The surface this binder covers is a mixed one: mostly helical, with exposed aromatic side chains set among acidic ones, and a lysine close by. It belongs to a colicin immunity domain-containing protein from Arthrobacter bambusae, and the stretch modelled may be a single domain of it. The binder is a nanobody, which reaches its target with three loops, CDR1, CDR2 and CDR3. Everything that follows, structures and outcomes alike, was computed with a structure prediction model and not measured, so whether any of these designs really binds is unknown.

Target sequence: MVEFWWSSWIGSVAPYGVLLRLFVDRRLTADEFELVFLRLYKLDPTEWPPDLFDVLDTLFGDVDAYCADDGIRGEVGGIDADQLHQSAATALSRLEKLAG
Starting nanobody sequence: EVQLVESGGGLVEAGGSLRLSCVASGLTNKIRIMAWFRQVPGQEREFVSHINLRDDSTYYADSVKGRFTISRDNAKNAMYLQMNELKPDDTAVYYCAASIGGSYLYVSPSDYDFWGQGTQVTVSS

Co-folded model of the target and the binder:
């Protein structure tokens, strides 16, 4: 899933939409979503318009805060898988509205 | 691509102060955390302090807490380290580092994506 088989689409939001739908529909675990999203976002050189950047950057902040380990989550101010799922659903809704 | 340039290092007497600066350029809007590390020859890079660029929260290594202050100026894409009550043990090359994110504690060099070339701080006794 971190393969860039559509790297010719630099500047497209479609990879984020696909990934979000898979996760929102429970077809990915939170750990799988985190892994793929982090790689996609960190490798993406696109300078997005401000409203689209805000959607992706806000979601990235929650992915960054996600902690699967219950034992340390509170100490690092992290969020659990259900909280990440809610954030992803919100991000997907925002992206769909921007796409029109 | 992000470039980081440190300045402000130098020679100072024990008990003195220095202020380090780090200016970021390039595609900087994705940077979430900036940090200072330091390194003495023959040792690994040691975490000094970091600042979260989204909420300005800060964190310090125990060895510098109360003496060093990290801050930033968003308009200048700059981060600063105010170093007070300097000790000979603070002698090191100080590195600016930046991370897009995707880690938990941000106290390890591997948590950071971009690095400056370093600036020497020497504290004489």
């Amino acid at each position: 899933m971190v393969e860039f088989w559509w790297s010719s689409w630099i500047g497209s939001v479609a990879p984020y939409g696909v990934l979000l739908r898979l996760f929102v529909d429970r077809r990915l675990t939170a750990d799988e979503f985190e892994l793929v999203f982090l790689r996609l976002y960190k490798l993406d050189p696109t300078e997005w318009p401000p409203d689209l950047f805000d959607v992706l950057d806000t979601l990235f902040g929650d992915v960054d805060a996600y902690c699967a380990d219950d034992g340390i989550r509170g100490e690092v101010g992290g969020i659990d898988a259900d909280q990440l799922h809610q954030s992803a659903a919100t991000a997907l809704s925002r992206l769909e509205k921007l796409a029109g | 691509e992000v470039q980081l340039v440190e300045s402000g290092g130098g020679l100072v007497e024990a008990g003195g102060s220095l202020r380090l600066s780090c200016v970021a350029s390039g595609l900087t809007n994705k940077i979430r955390i900036m940090a200072w590390f330091r390194q003495v020859p023959g040792q690994e890079r040691e975490f000094v302090s970091h600042i979260n660029l989204r909420d300005d929260s800060t964190y310090y290594a125990d060895s510098v807490k109360g003496r060093f202050t990290i801050s930033r100026d968003n308009a200048k894409n700059a981060m600063y380290l105010q170093m007070n009550e300097l000790k000979p043990d603070d002698t090191a090359v100080y590195y600016c580092a930046a991370s897009i994110g995707g880690s938990y504690l941000y106290v390890s060099p591997s948590d950071y994506d971009f690095w400056g070339q370093g600036t020497q701080v020497t504290v004489s006794s």

Residues were numbered sequentially along each chain. In the starting model, CDR1 sent Lys30 to the target's Tyr41 and Asp44, and Arg32 to its Asp57, which Arg54 of CDR2 also met. CDR3 supplied the rest, with Ile100 against Tyr41, Lys42 and Phe60, and its neighbors near Asp64. Each round changed the best design so far, the current lead.

Round one was p.Tyr106Arg, in CDR3. Tyr106 had hydrogen-bonded to the target's Asp64. Engagement of the target by the p.Tyr106Arg variant was predicted to intensify, and it became the current lead. Arg106 formed a salt bridge with Asp64, and the likely reason is that a positive charge answers an acid better than a neutral hydroxyl does. Some contacts elsewhere shifted too, with both gains and losses.

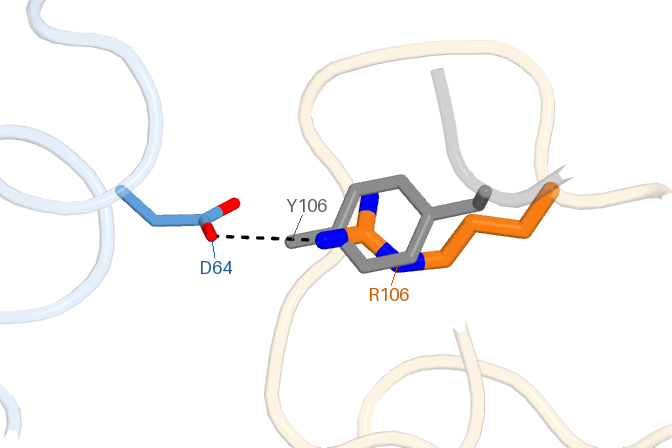
Close-up of p.Tyr106Arg, with the old side chain in gray, the new one in orange and the target's Asp64 in blue. Here and below, any dashes link polar atoms that lie close in one sampled model; the discussion ignores those that don't recur across predictions.

Round two turned to CDR1 with p.Asn29Lys. Asn29 had rested against the target's Phe53. The mutation was classed as affinity-neutral by prediction, and the lead stayed as it was. Lys29 lay against the same Phe53 and made no new contact, which fits the flat result.

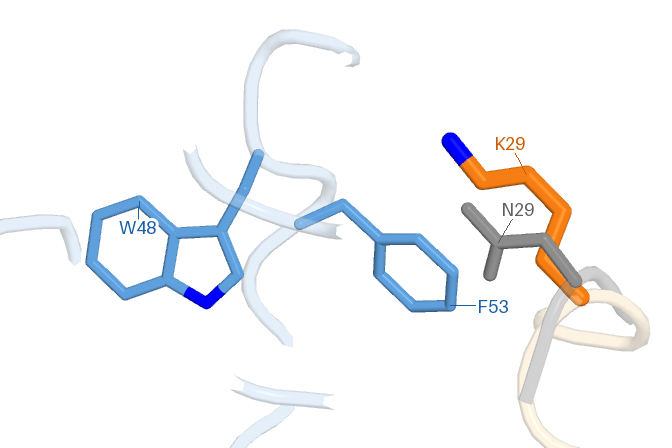
Close-up of p.Asn29Lys, with the target's Trp48 and Phe53.

Round three tried p.Asn29Arg at the same place, where Asn29 still touched only Phe53. With Arg29 in place, the target was predicted to be engaged about as well as by the current lead, which was kept. Arg29 did reach further, touching Glu47 and Phe53 and hydrogen-bonding to the backbone of Trp48. The contacts don't explain why these additions brought no predicted gain.

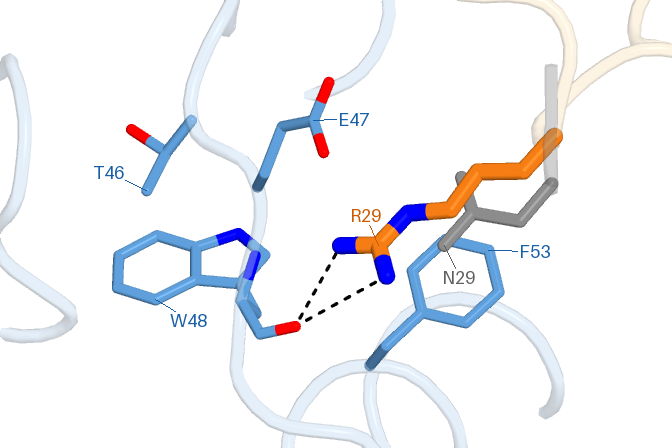
Close-up of p.Asn29Arg, with the target's Thr46, Glu47, Trp48 and Phe53.

Round four was p.Ile100Tyr, in CDR3. Ile100 was a greasy contact, nestled against Tyr41, Lys42 and Phe60 of the target. The variant was logged as a likely looser binder than the current lead, again by prediction, and was set aside. Tyr100 kept Lys42 and Phe60 but lost Tyr41, even as the binder's Arg32 picked up a contact with Phe60. Perhaps the added hydroxyl sat poorly in a largely nonpolar spot.

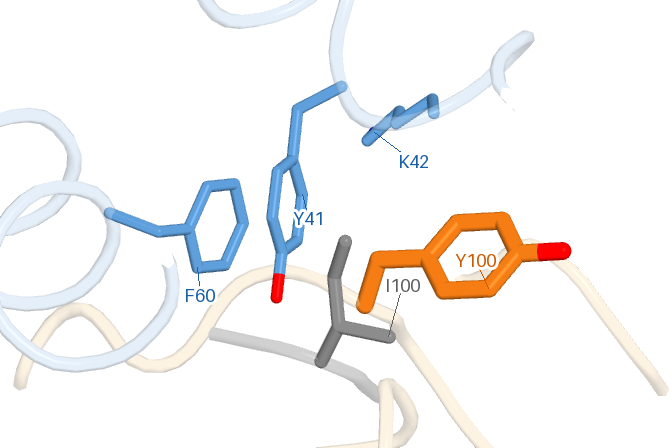
Close-up of p.Ile100Tyr, with the target's Tyr41, Lys42 and Phe60.

Round five returned to CDR1 with p.Asn29Asp, again replacing the residue that leaned on Phe53. Carrying Asp29, the binder was predicted to bind worse than the current lead, so the mutation was dropped. The model could not place Asp29 in any dependable contact. A negative charge probably suited this spot badly, with the target's Glu47 within reach of a longer side chain there.

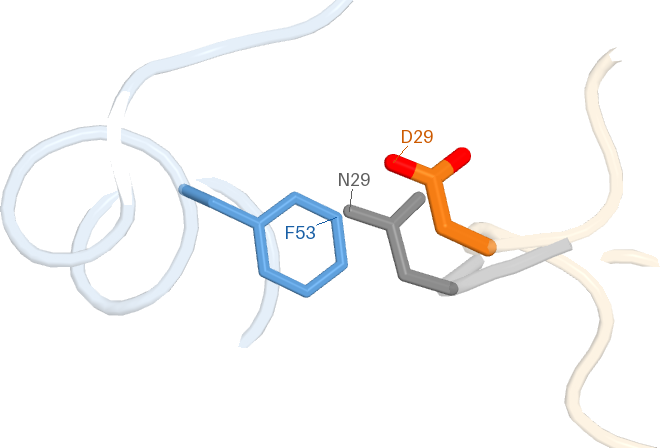
Close-up of p.Asn29Asp, with the target's Phe53.

Round six was p.Asp113Ser, near the end of CDR3. Asp113 had held a salt bridge with the target's Lys42. The serine version was a likely poorer binder than the current lead, by prediction, and was not carried forward. Ser113 had no reliably modelled contact. Serine has no charge to offer Lys42, and losing that pairing is the likely cause.

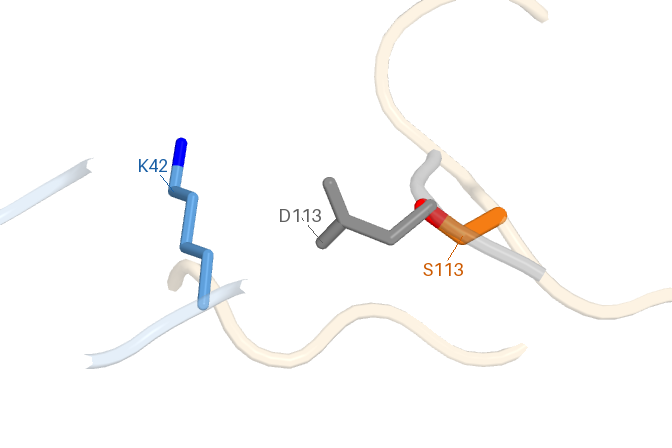
Close-up of p.Asp113Ser, with the target's Lys42.

Round seven was p.Tyr104Arg, also in CDR3. In the lead, Tyr104 lay against the target's Val76. Engagement of the target by the p.Tyr104Arg variant was predicted to persist much as before, and the lead was unchanged. Arg104 gave up Val76 and came only marginally near Asp64. The contact with Val76 may therefore have been worth little in that design.

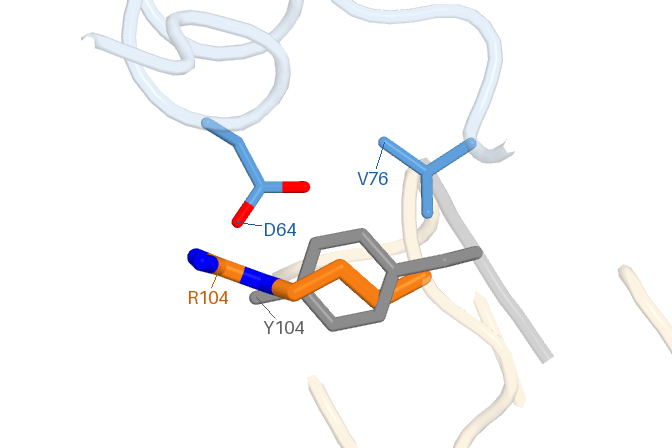
Close-up of p.Tyr104Arg, with the target's Asp64 and Val76.

Round eight was p.Gly101Val, at a CDR3 glycine that only grazed the target's Phe60 and Asp64. The mutant was classed as strongly affinity-reducing by prediction, and the lead stood. Val101 could not be placed with confidence. The likely trouble is bulk: glycine has no side chain, and there may have been little room for one.

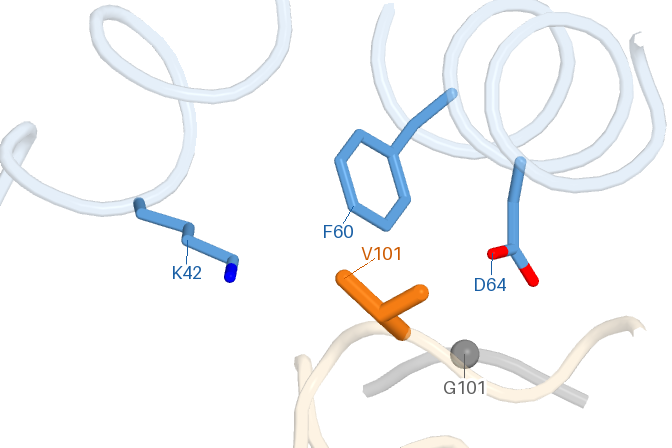
Close-up of p.Gly101Val, with the target's Lys42, Phe60 and Asp64.

Round nine was p.Arg32Trp, in CDR1. Arg32 formed a salt bridge with the target's Asp57, and its side chain also hydrogen-bonded to that residue's backbone. With Trp32 in place, the target was predicted to be engaged worse than by the current lead, which was retained. Trp32 still hydrogen-bonded to Asp57 and spread over Asp57, Phe60 and Gly61, while the binder's Ser103 gained a bond to Gly61's backbone. These extra contacts apparently did not make up for the lost positive charge.

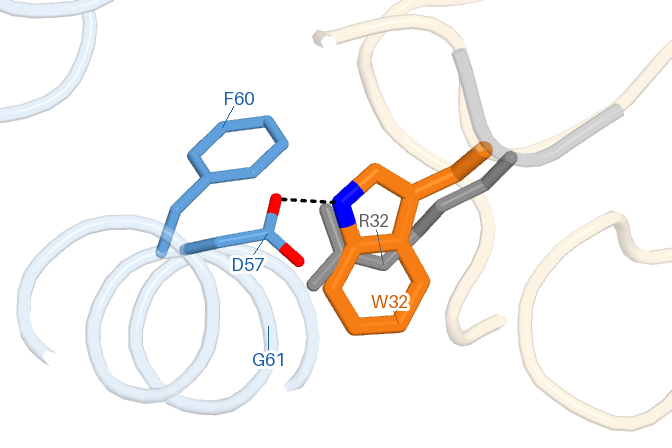
Close-up of p.Arg32Trp, with the target's Asp57, Phe60 and Gly61.

Round ten was p.Gly101Ile, at the same glycine, with the same faint touch on Phe60 and Asp64. The variant was logged as a likely looser binder than the current lead, by prediction, and it went no further. Ile101, like Val101, had no trustworthy placement, which again suggests that a branched, bulky side chain fitted poorly.

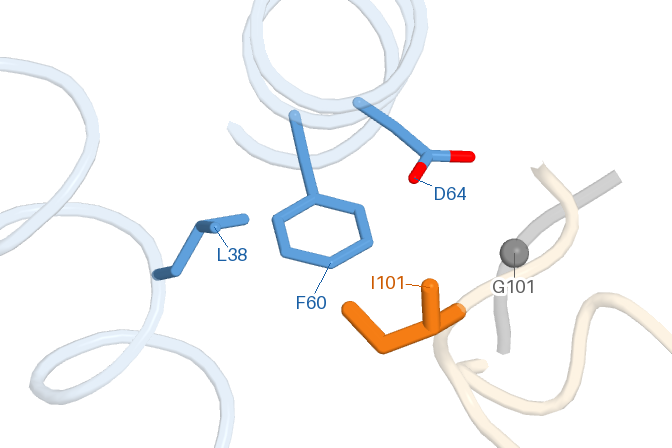
Close-up of p.Gly101Ile, with the target's Leu38, Phe60 and Asp64.

Round eleven moved one residue along, to p.Gly102Asp. Gly102 had used its backbone to hydrogen-bond to the target's Asp64. Carrying Asp102, the binder was predicted to bind better than the current lead, and it became the new one. The backbone bond survived, but the new side chain put a negative charge close to Asp64, which should be unfavorable. The contacts don't account for this gain.

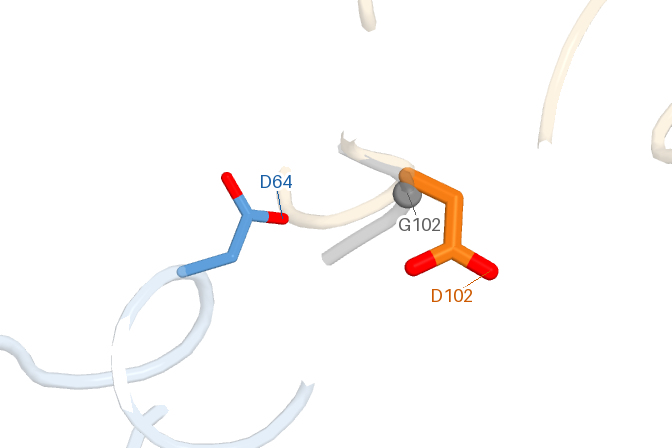
Close-up of p.Gly102Asp, with the target's Asp64.

Round twelve was p.Arg32Asn, replacing the arginine that paired with Asp57. The asparagine version was predicted to be a far poorer binder than the current lead, which stayed in place. Asn32 had no confidently modelled contact. Asparagine is shorter and uncharged, so it probably could not replace the salt bridge.

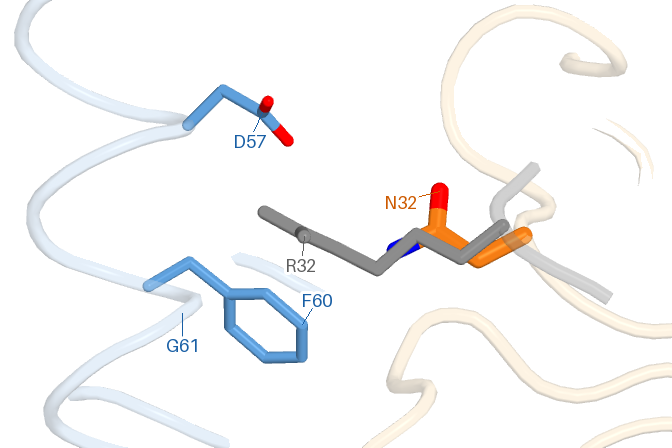
Close-up of p.Arg32Asn, with the target's Asp57, Phe60 and Gly61.

Round thirteen was p.Leu27Phe, at the start of CDR1, where Leu27 touched the target's Pro45 and Glu47. Engagement of the target by the p.Leu27Phe variant was predicted to hold about level, so the lead was kept. Phe27 stayed on Glu47 and exchanged Pro45 for Phe53. One modest nonpolar contact seems to have been traded for another.

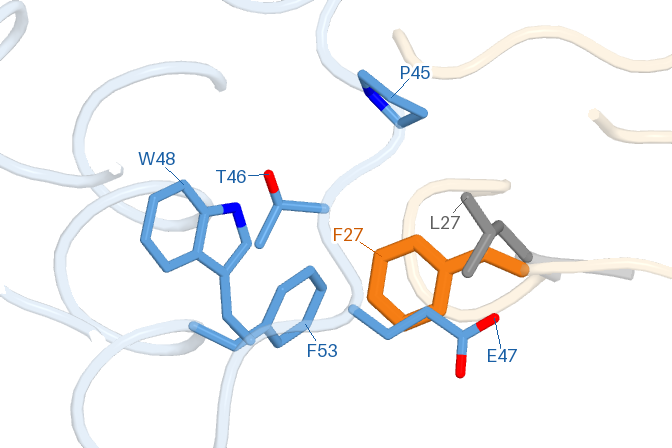
Close-up of p.Leu27Phe, with the target's Pro45, Thr46, Glu47, Trp48 and Phe53.

Round fourteen was p.Ile100Phe, back at the residue lying against Tyr41, Lys42 and Phe60. The mutant was classed as affinity-enhancing by prediction and became the current lead. Phe100 kept all three contacts. Its likely advantage is a broad aromatic face without the hydroxyl of the tyrosine tried there earlier. Asp113 also came to lie against Lys42, while Leu27 lost Glu47.

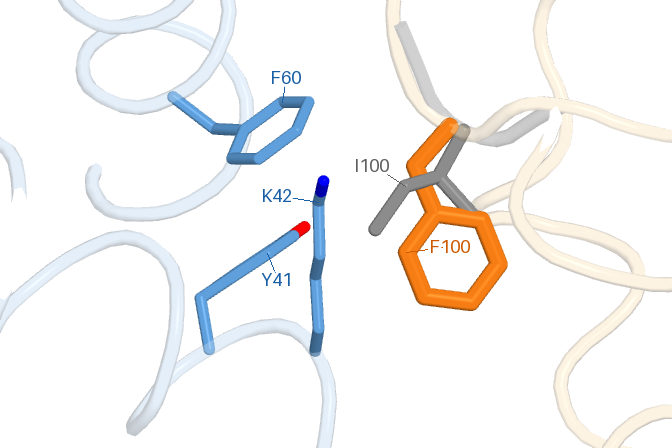
Close-up of p.Ile100Phe, with the target's Tyr41, Lys42 and Phe60.

Round fifteen was p.Gly101Tyr, with Gly101 still just brushing Phe60 and Asp64. With Tyr101 in place, the target was predicted to be engaged far worse than by the current lead, which remained. The tyrosine found no dependable position, and its size is the likely problem.

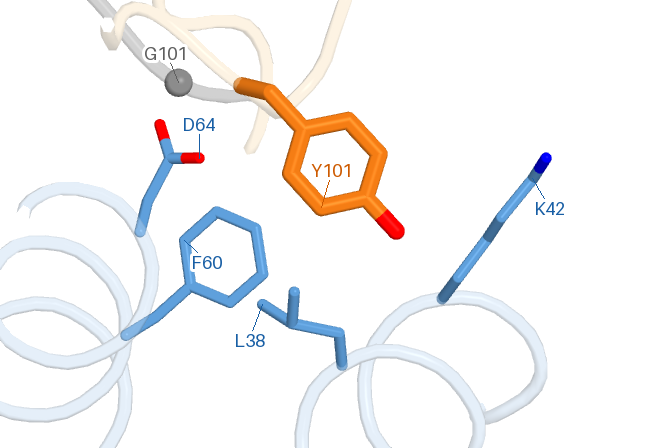
Close-up of p.Gly101Tyr, with the target's Leu38, Lys42, Phe60 and Asp64.

Round sixteen was p.Ser103Ile, in CDR3. Ser103 was busy: its backbone hydrogen-bonded to Asp64, its side chain bonded to Asp64 and to the backbone of Ala65, and it lay against both residues. The variant was logged as a likely looser binder than the current lead, by prediction, and was left behind. Ile103 kept the backbone bond and the close contact, but a nonpolar side chain cannot hydrogen-bond, which probably explains the loss. Neighboring Tyr104 also lost a bond to Tyr66's backbone.

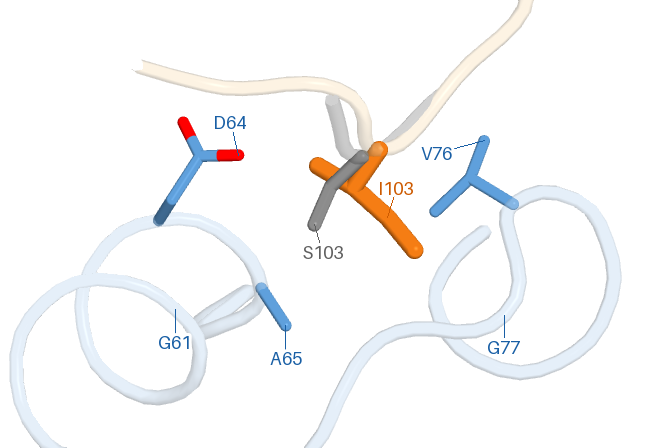
Close-up of p.Ser103Ile, with the target's Gly61, Asp64, Ala65, Val76 and Gly77.

Round seventeen was p.Lys30Arg, in CDR1. The side chain of Lys30 hydrogen-bonded to the backbone of Tyr41 and Asp44 and rested on Tyr41. Carrying Arg30, the binder was predicted to bind better than the current lead, and it took over that place. Arg30 kept those contacts, added a bond to Thr46's backbone and reached Trp48. Arginine's larger polar group, able to form more hydrogen bonds, is the likely reason.

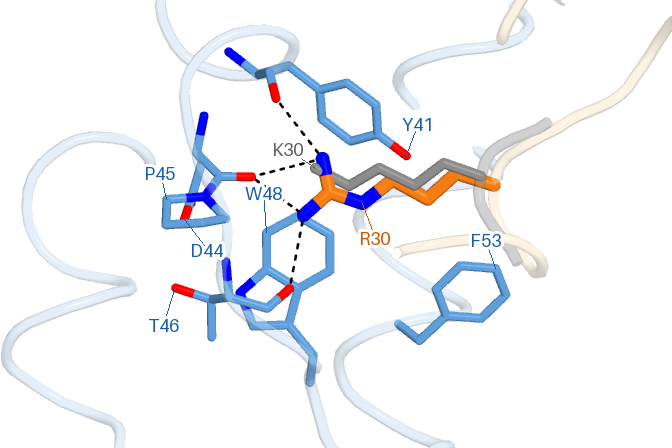
Close-up of p.Lys30Arg, with the target's Tyr41, Asp44, Pro45, Thr46, Trp48 and Phe53.

Round eighteen was p.Gly101Leu, once more at the glycine that skimmed Phe60 and Asp64. The leucine version was predicted to be a far poorer binder than the current lead, which therefore stood. This time the side chain did make contact, with Lys42, Phe60 and Asp64. Touching the target was evidently not enough, and bulk at this position again looks like the cost.

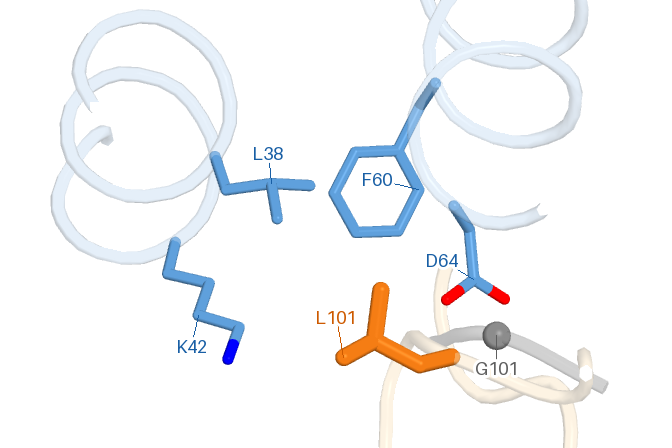
Close-up of p.Gly101Leu, with the target's Leu38, Lys42, Phe60 and Asp64.

That left the round-seventeen design as the overall best, carrying p.Tyr106Arg/p.Gly102Asp/p.Ile100Phe/p.Lys30Arg. It was predicted to bind far better than the starting nanobody, and its interface was modelled with confidence.

Final nanobody sequence: EVQLVESGGGLVEAGGSLRLSCVASGLTNRIRIMAWFRQVPGQEREFVSHINLRDDSTYYADSVKGRFTISRDNAKNAMYLQMNELKPDDTAVYYCAASFGDSYLRVSPSDYDFWGQGTQVTVSS

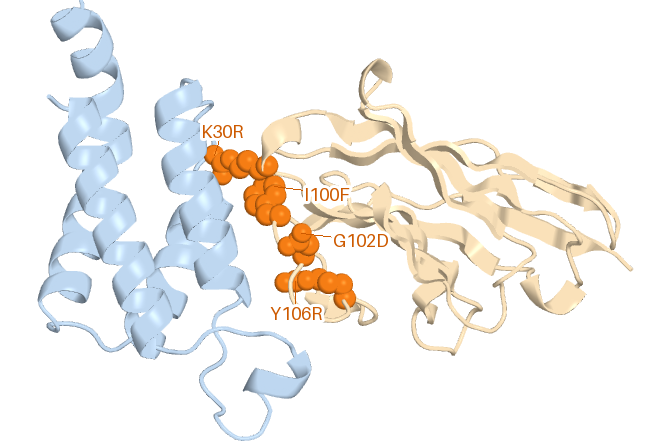
The whole final complex, with the target in pale blue, the binder in pale orange and the side chains that differ from the start as orange spheres.

So what did this target want from a binder? The predictions favored positive charge facing its acids: arginine at 32 for Asp57, where tryptophan and asparagine both fell short, and arginine at 106 for Asp64. They favored arginine over lysine at 30, where it bonded to the target's backbone beside Tyr41 and Trp48. At 100 they favored a flat, nonpolar aromatic, with phenylalanine ahead of isoleucine and tyrosine behind it. Asp113 was worth keeping opposite Lys42, and Ser103 for its small, polar side chain. Arg54 also paired with Asp57, but it was never varied.

The clearest thing to avoid was any side chain at 101, where valine, isoleucine, tyrosine and leucine all lost ground. An acid at 29 was also disfavored, while lysine and arginine there changed little. Positions 27 and 104 each tolerated the one swap tried. Aspartate at 102 was favored despite sitting near Asp64, and because its contacts don't show why, that lesson is best held loosely.